Mutations at the interface between a minibinder and a bacterial four-helix bundle protein

The starting design was an 81-residue minibinder that laid its four helices against a largely helical face of the target, a bacterial four-helix bundle protein. All structures and mutational effects described here were computed by prediction, and none was measured.

Target sequence: MSGDRPKARSHKDLQVWQRAMSLVVSLYELLRSFPADERFGLVDQIKRSAISIPSNIAEGAARQTSREYIQFLYIAAESAAELDTQLILAQRLGFSTEIETQLEELQIVRKQLNVMITTLRANHEK

Starting binder sequence: DDDETDDRIYRFFRRFFLALGIEPEVAEELARILLRLYRAFQREDRGGSSADVEESEEALENFLRRNPDVLARFAARRAAR

Modelled complex:
Amino acid sequence: MSGDRPKARSHKDLQVWQRAMSLVVSLYELLRSFPADERFGLVDQIKRSAISIPSNIAEGAARQTSREYIQFLYIAAESAAELDTQLILAQRLGFSTEIETQLEELQIVRKQLNVMITTLRANHEK
Amino acid sequence: DDDETDDRIYRFFRRFFLALGIEPEVAEELARILLRLYRAFQREDRGGSSADVEESEEALENFLRRNPDVLARFAARRAAR
Repeated sequence: MSGDRPKARSHKDLQVWQRAMSLVVSLYELLRSFPADERFGLVDQIKRSAISIPSNIAEGAARQTSREYIQFLYIAAESAAELDTQLILAQRLGFSTEIETQLEELQIVRKQLNVMITTLRANHEK
Repeated sequence: DDDETDDRIYRFFRRFFLALGIEPEVAEELARILLRLYRAFQREDRGGSSADVEESEEALENFLRRNPDVLARFAARRAAR
């Protein structure tokens, strides 16, 4: 009863969430160095996209069904794709020379999200 | 039931921050700010005011400024992986 343990997929889900959350905090620190007058609203877009990733994973995990979880994971994946485009734009505009680490971590998060979605879809469709 | 879902999201955030060694009161404040900001984004997406987003984002920025060790905890966990 009280000894029920999460499946291995639950452990991997937590790892993806933790990476996404660490990325959010890393980006908030990085964005402090962006030029205030030349942001074109990009800083706000980056913050929004970044926070949406772990928040949607957490909301999906809080829902009762796998169908709902999968839906929120798709939203998280879409947010991750938007963040990728926004970070590439920030890099090309020269807003920071230190953005590559965050881009690399984002690629890991995106890959792990895709694996989570694929796995959950396969199990749901059985 | 949005209130029950919000409580579960809050506890999900809080559990992670406590696992990083962040003090309970600090972890609880961060979890509340993040949940509030996430929900403010959703309300804005549905045509709501941007004022809630602005207030919640200011709260997060002020929190991070008051708690510089929180950023260090995230960095240390990342490096240890």

The binder's first helix set Phe12, Phe13 and Phe16 around target Trp17. Its second placed Tyr38 against target Ser55, Asn56 and Glu59, and two acidic residues beside target Arg48. The third met target Tyr28, and the fourth lay across target Met21 and Val25.

Round 1 introduced Glu57Asp/Arg81Gln into the binder. Both original residues sat near like charges, Glu57 by target Asp44 and Arg81 against target Arg19. Per the model, the pair probably enhanced recognition greatly. Asp57 formed a salt bridge with target Lys47 and a hydrogen bond with target Tyr28, while Gln81 only grazed target Arg19. Relief of repulsion at either site may have contributed. This variant became the parent sequence, the basis for further mutation.

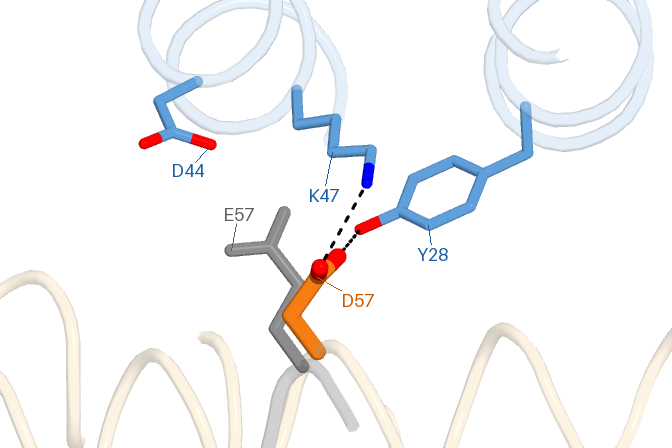
Glu57Asp, with the old side chain in gray, the new one in orange, and target Tyr28, Asp44 and Lys47 in blue. Only one of the repeated predictions is pictured each time, with dashes for its possible hydrogen bonds; a bond that most other predictions lack is treated as absent in the text.

Round 2 tested Asp1Asn/Phe12Trp. The terminal Asp1 lay near target Glu59, and Phe12 rested on target Trp17, Ala58 and Ala61. Afterwards, the binder was predicted to hold on about as tightly as the parent sequence, which was retained. Asn1 made no lasting contact, and Trp12 kept the same partners, suggesting room for a larger ring.

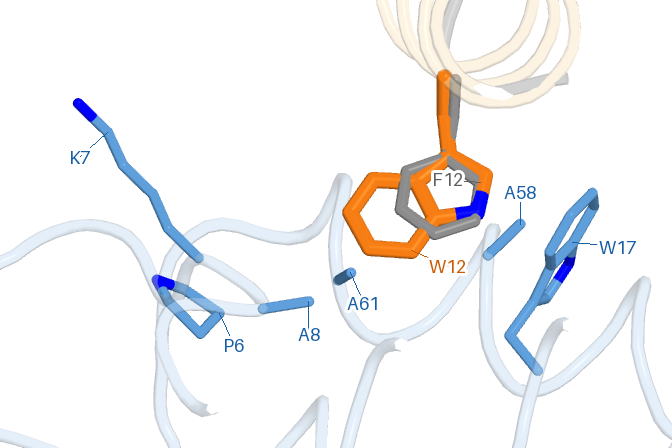
Phe12Trp beside target Trp17, Ala58 and Ala61.

In round 3, Arg8Lys/Phe41Tyr replaced an arginine hydrogen-bonded to the backbone of target Ala62 and a ring lying on target Lys47, Arg48 and Ile51. The modelled binder engaged the target as before, and neither mutation was kept. Both positions lost a hydrogen bond but retained most of their packing, which apparently sufficed.

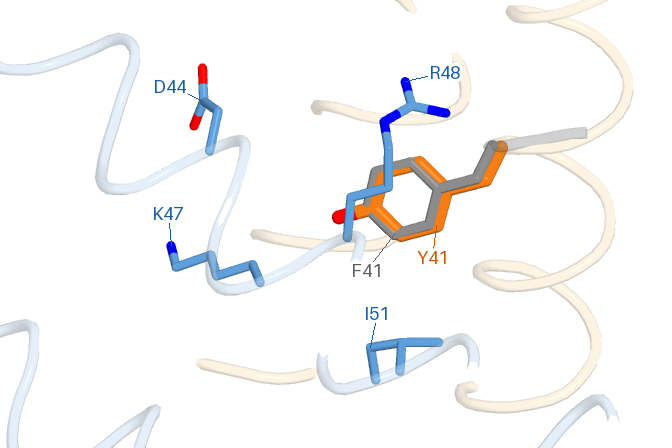
Phe41Tyr beside target Lys47, Arg48 and Ile51.

Round 4 brought Phe16Leu/Gln81Lys. Phe16 touched target Trp17, Gln18 and Met21, while Gln81 skimmed target Arg19. The prediction indicated little change in affinity, so the parent sequence stood. Lys81 stayed peripheral, and Leu16 reached the same residues as the ring, implying that aromaticity was dispensable there.

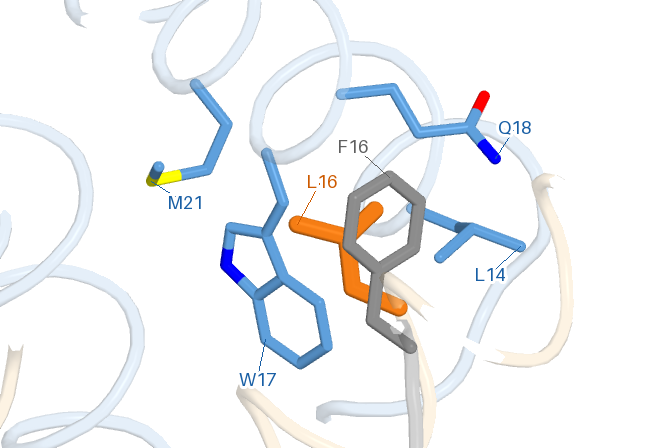
Phe16Leu beside target Trp17, Gln18 and Met21.

Round 5 paired Arg15Thr/Leu71Gln. Arg15 scarcely reached target Pro6, and Leu71, in the fourth helix, lay on target Val25. According to the model, recognition probably remained intact, and the pair was not adopted. Thr15 had no stable partner and Gln71 still met target Val25, so that contact seemed tolerant of polarity.

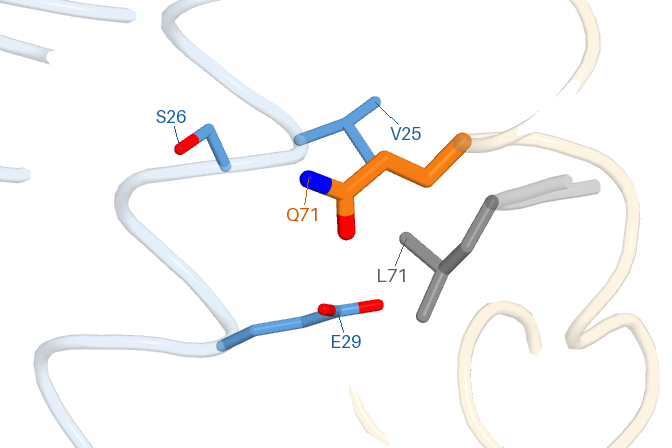
Leu71Gln near target Val25, Ser26 and Glu29.

In round 6, Phe13Tyr/Leu64His altered a ring seated against target Trp17, Ser55 and Ala58 and a leucine on target Tyr28. The binder was then expected to hold far more loosely than the parent sequence, and was discarded. Tyr13 shifted to target Met21 and Ile51 and hydrogen-bonded to target Ser55, while His64 turned to target Arg32. Added polarity at either site may have disrupted nonpolar packing.

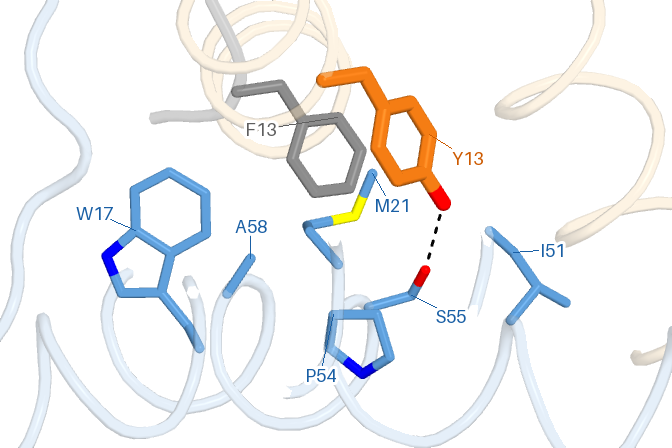
Phe13Tyr among target Trp17, Met21, Ile51 and Ser55.

Round 7 applied Phe13Val/Phe41Ser to the rings facing target Trp17 and Ile51, respectively. The variant was predicted to bind much less readily and was dropped. Val13 reached only target Trp17, and Ser41 made no persistent contact. Lost nonpolar surface was the likely cause, although the two contributions could not be separated.

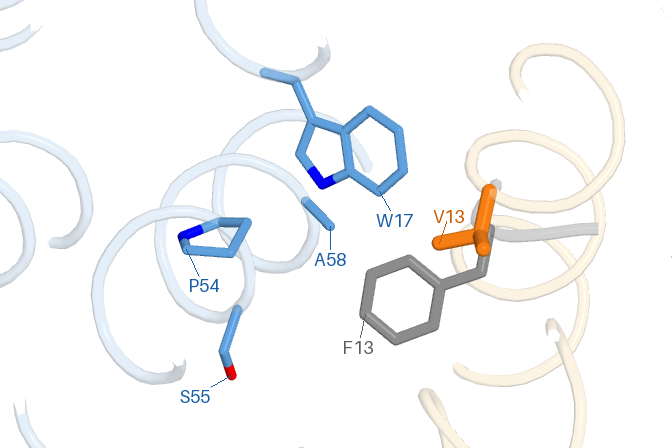
Phe13Val beside target Trp17, Ser55 and Ala58.

Round 8 examined Arg78Gln/Gln81Tyr near the binder's C-terminus, where Arg78 brushed target Ser22 and Ser26, and Gln81 target Arg19. The computed result pointed to essentially unchanged affinity, leaving the parent sequence in place. Gln78 settled against target Ser22 and Tyr81 against target Arg19, but such edge contacts seemed to add little.

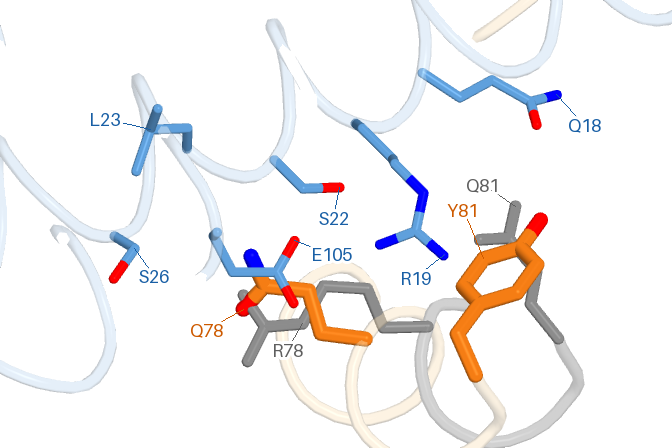
Arg78Gln/Gln81Tyr near target Arg19, Ser22 and Glu105.

In round 9, Phe16Gln/Leu71Ala replaced the ring over target Trp17, Gln18 and Met21 and the leucine on target Val25. Per the model, the pair probably improved recognition, and the variant became the parent sequence. Gln16 kept only target Trp17, Ala71 hardly reached target Val25, and binder Arg78 came against target Glu105. These contacts did not readily explain the gain.

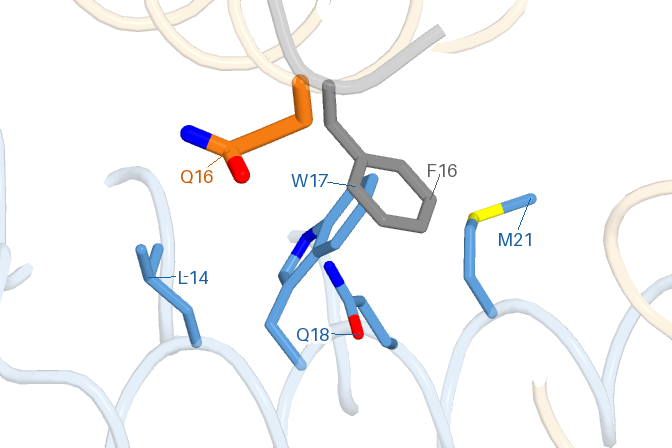
Phe16Gln beside target Trp17, Gln18 and Met21.

Round 10 tested Phe13Leu/Leu37Tyr. Phe13 contacted target Trp17, Ser55 and Ala58, and Leu37, in the second helix, target Ile51. After these mutations the predicted hold was looser, and they were set aside. Tyr37 added a hydrogen bond to target Tyr28, but Leu13 lost target Ser55, and binder Glu61 lost its salt bridge to target Lys47. Either change of shape could have disturbed the fit.

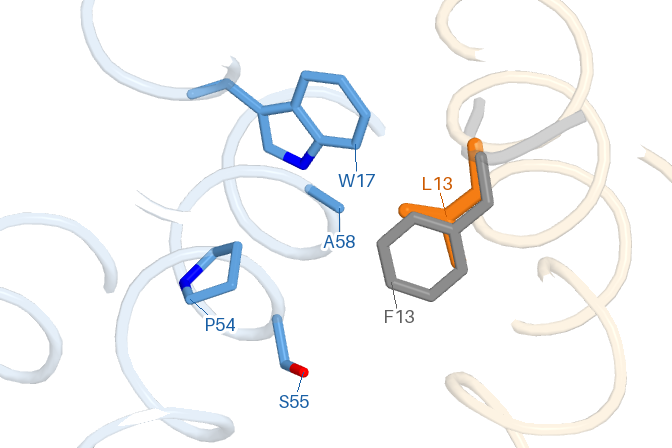
Phe13Leu beside target Trp17, Ser55 and Ala58.

Round 11 introduced Ile9Lys/Glu44Tyr. Ile9 lay against target Ala58 and Glu59, and Glu44 paired with target Arg48. The modelled variant bound far less readily and was rejected. Lys9 formed a salt bridge with target Glu59, which lost its hydrogen bond to binder Tyr38, while Tyr44 only grazed target Arg48. The new ion pair apparently could not offset these losses.

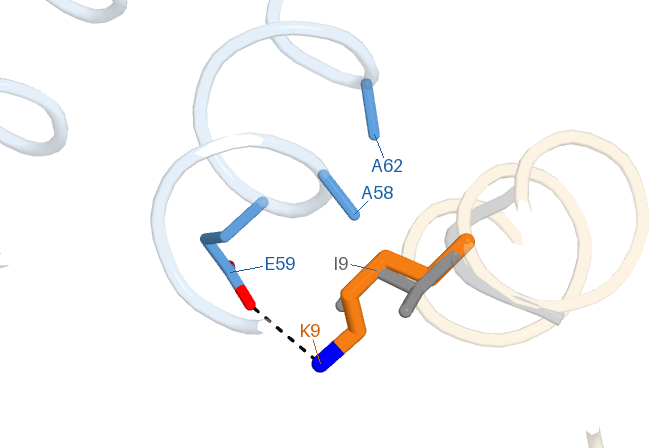
Ile9Lys beside target Ala58, Glu59 and Ala62.

In round 12, Thr5Gln/Ala71Arg changed a threonine touching target Glu59 and an alanine just within reach of target Val25. Predicted affinity appeared unaffected, and the parent sequence was kept. Gln5 hydrogen-bonded to the backbone of target Glu59, and Arg71 formed a salt bridge with target Glu29. Such polar contacts may only have repaid the cost of displacing water.

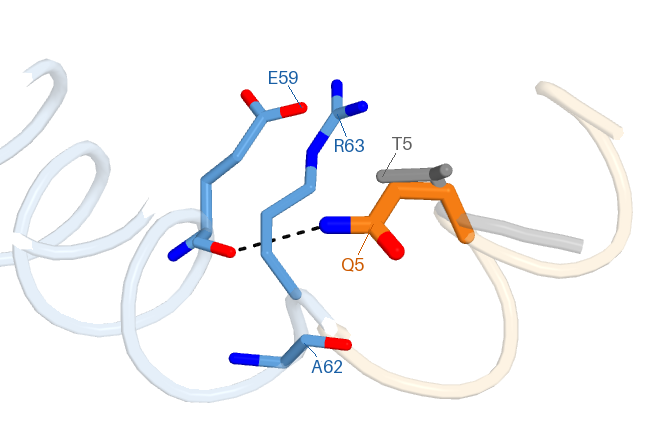
Thr5Gln near target Glu59, Ala62 and Arg63.

Round 13 combined Tyr38Ser/Leu64Met. Tyr38 covered target Ser55 and hydrogen-bonded to target Asn56 and Glu59, while Leu64 met target Tyr28. By the model's estimate, recognition was probably severely impaired, and neither mutation was retained. Ser38 merely brushed target Ser55, whereas Met64 kept its partner and added target Val25, making loss of the tyrosine the likelier cause.

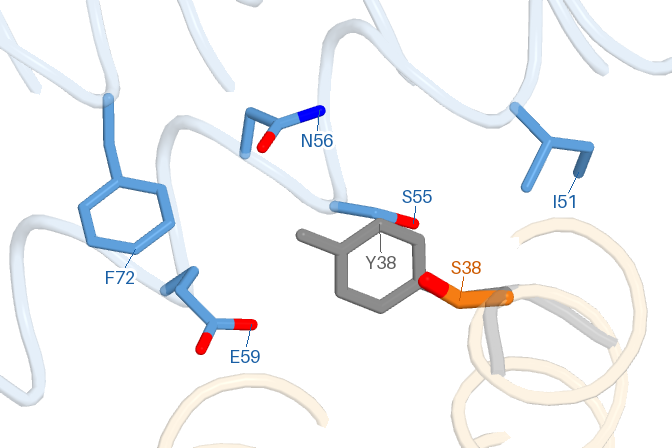
Tyr38Ser beside target Ser55, Asn56 and Glu59.

Round 14 tried Phe41Leu/Arg77Pro. Phe41 lay across target Lys47, Arg48 and Ile51, and Arg77 skimmed target Gln18. The binder was afterwards expected to hold about as tightly as the parent sequence, which stayed. Pro77 had no steady partner, while Leu41 still covered target Arg48 and Ile51, suggesting that an aliphatic group could serve there.

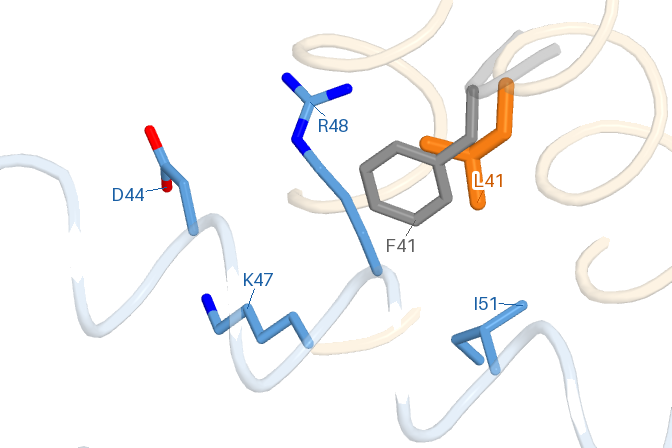
Phe41Leu beside target Lys47, Arg48 and Ile51.

In round 15, Phe12Asp/Leu60Ile replaced the ring on target Trp17, Ala58 and Ala61 and a leucine on target Tyr28. The variant was computed to bind far less readily and was abandoned. Ile60 preserved its contact, but Asp12 left the nonpolar patch for a salt bridge with target Arg9. Uncovering that patch was the more plausible cause.

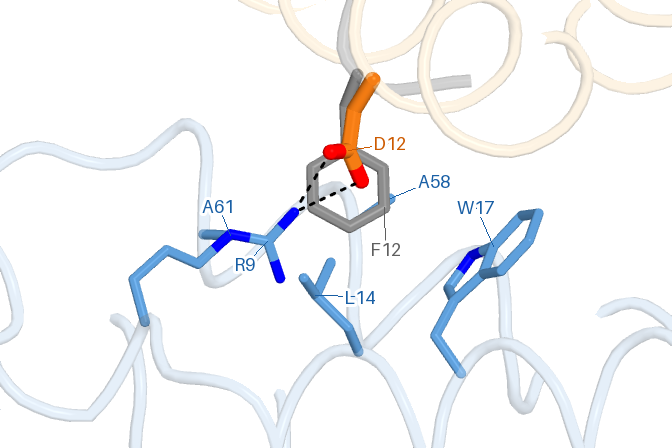
Phe12Asp among target Arg9, Trp17, Ala58 and Ala61.

Round 16 tested Tyr38His/Leu60Ile, changing the tyrosine bonded to target Asn56 and Glu59 and, again, the leucine on target Tyr28. The prediction flagged a loss of affinity, and the pair was not kept. Ile60 again held its contact. His38 touched target Ser55 and Asn56 but hydrogen-bonded only to target Glu59, perhaps making it an incomplete substitute.

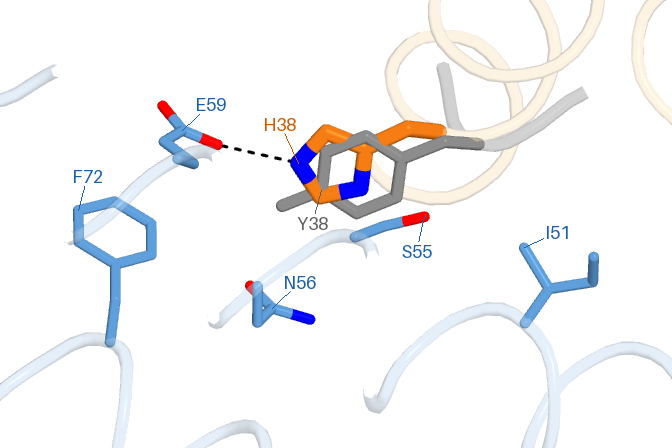
Tyr38His beside target Ser55, Asn56 and Glu59.

Round 17 applied Ile9Phe/Tyr38Leu to two residues that both contacted target Glu59. Per the model, recognition probably suffered greatly, and the parent sequence remained. Phe9 and Leu38 each met only target Ser55. Leucine could not supply the tyrosine's hydrogen bonds, though lost packing at binder position 9 may also have mattered.

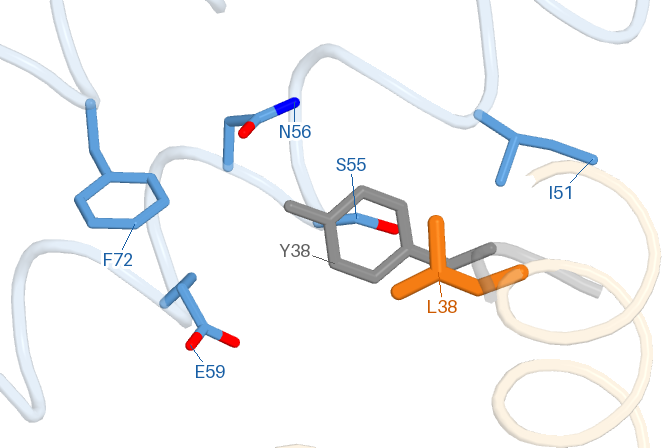
Tyr38Leu beside target Ser55, Asn56 and Glu59.

Round 18 introduced Arg8Ser/Glu61Ile. Arg8 bonded to the backbone of target Ala62, while Glu61 touched target Tyr28 and paired with target Arg32 and Lys47. Afterwards the predicted hold was about as tight as before, and the mutations were not adopted. Ser8 and Ile61 kept the packing without the polar bonds, which therefore seemed dispensable.

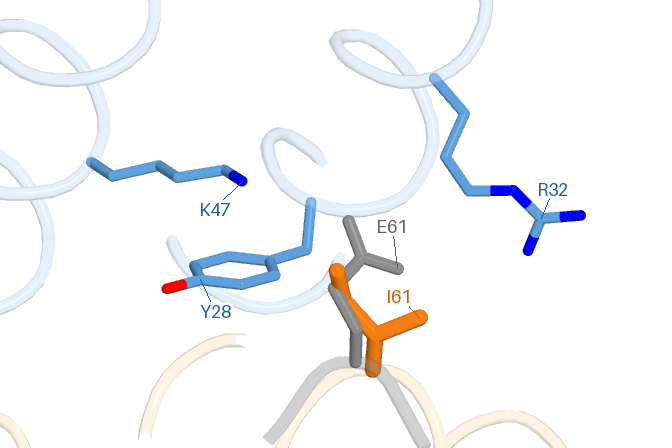
Glu61Ile near target Tyr28, Arg32 and Lys47.

In round 19, Phe13Trp/Phe17Tyr altered two rings on target Trp17, the second also touching target Met21. The modelled variant bound less readily and was not retained. Trp13 kept its partners, but Tyr17 lost target Met21 and binder Phe12 lost target Ala61. Extra bulk or the new hydroxyl may have unsettled the aromatic cluster.

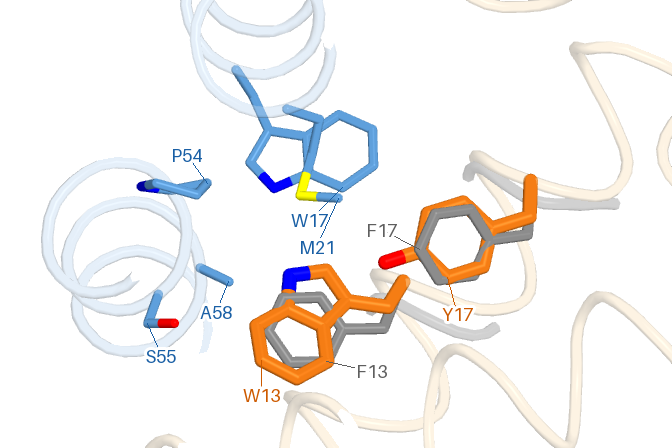
Phe13Trp/Phe17Tyr beside target Trp17, Met21, Ser55 and Ala58.

The best design was thus that of round 9, carrying Phe16Gln/Glu57Asp/Leu71Ala/Arg81Gln. Its interface was modelled with confidence, and its predicted binding far exceeded that of the starting design.

Final binder sequence: DDDETDDRIYRFFRRQFLALGIEPEVAEELARILLRLYRAFQREDRGGSSADVEESDEALENFLRRNPDVAARFAARRAAQ

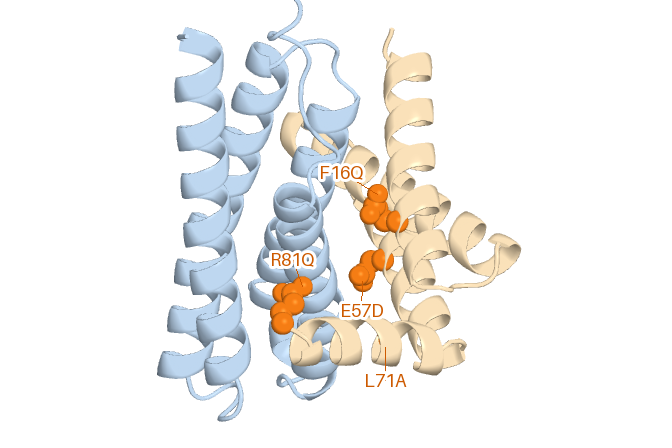
The final complex, with the target in pale blue, the binder in pale orange and the mutated side chains as orange spheres.

Overall, the predictions favored a nonpolar cluster of binder Ile9, Phe12, Phe13 and Phe17 around target Trp17, Met21 and Ala58, together with Tyr38 hydrogen-bonded to target Asn56 and Glu59. Binder position 12 accepted tryptophan, and position 41 accepted tyrosine or leucine over target Arg48 and Ile51. The preferred sequence also combined Asp57, facing target Lys47, with a neutral residue beside target Arg19, and Gln16 with Ala71. Because mutations came in pairs, these assignments remained inferences. The predictions disfavored every variant that replaced Ile9, Phe13 or Tyr38, as well as those with a small polar or acidic residue at binder position 12 or 41, and they gave little reward for extra contacts at the rim.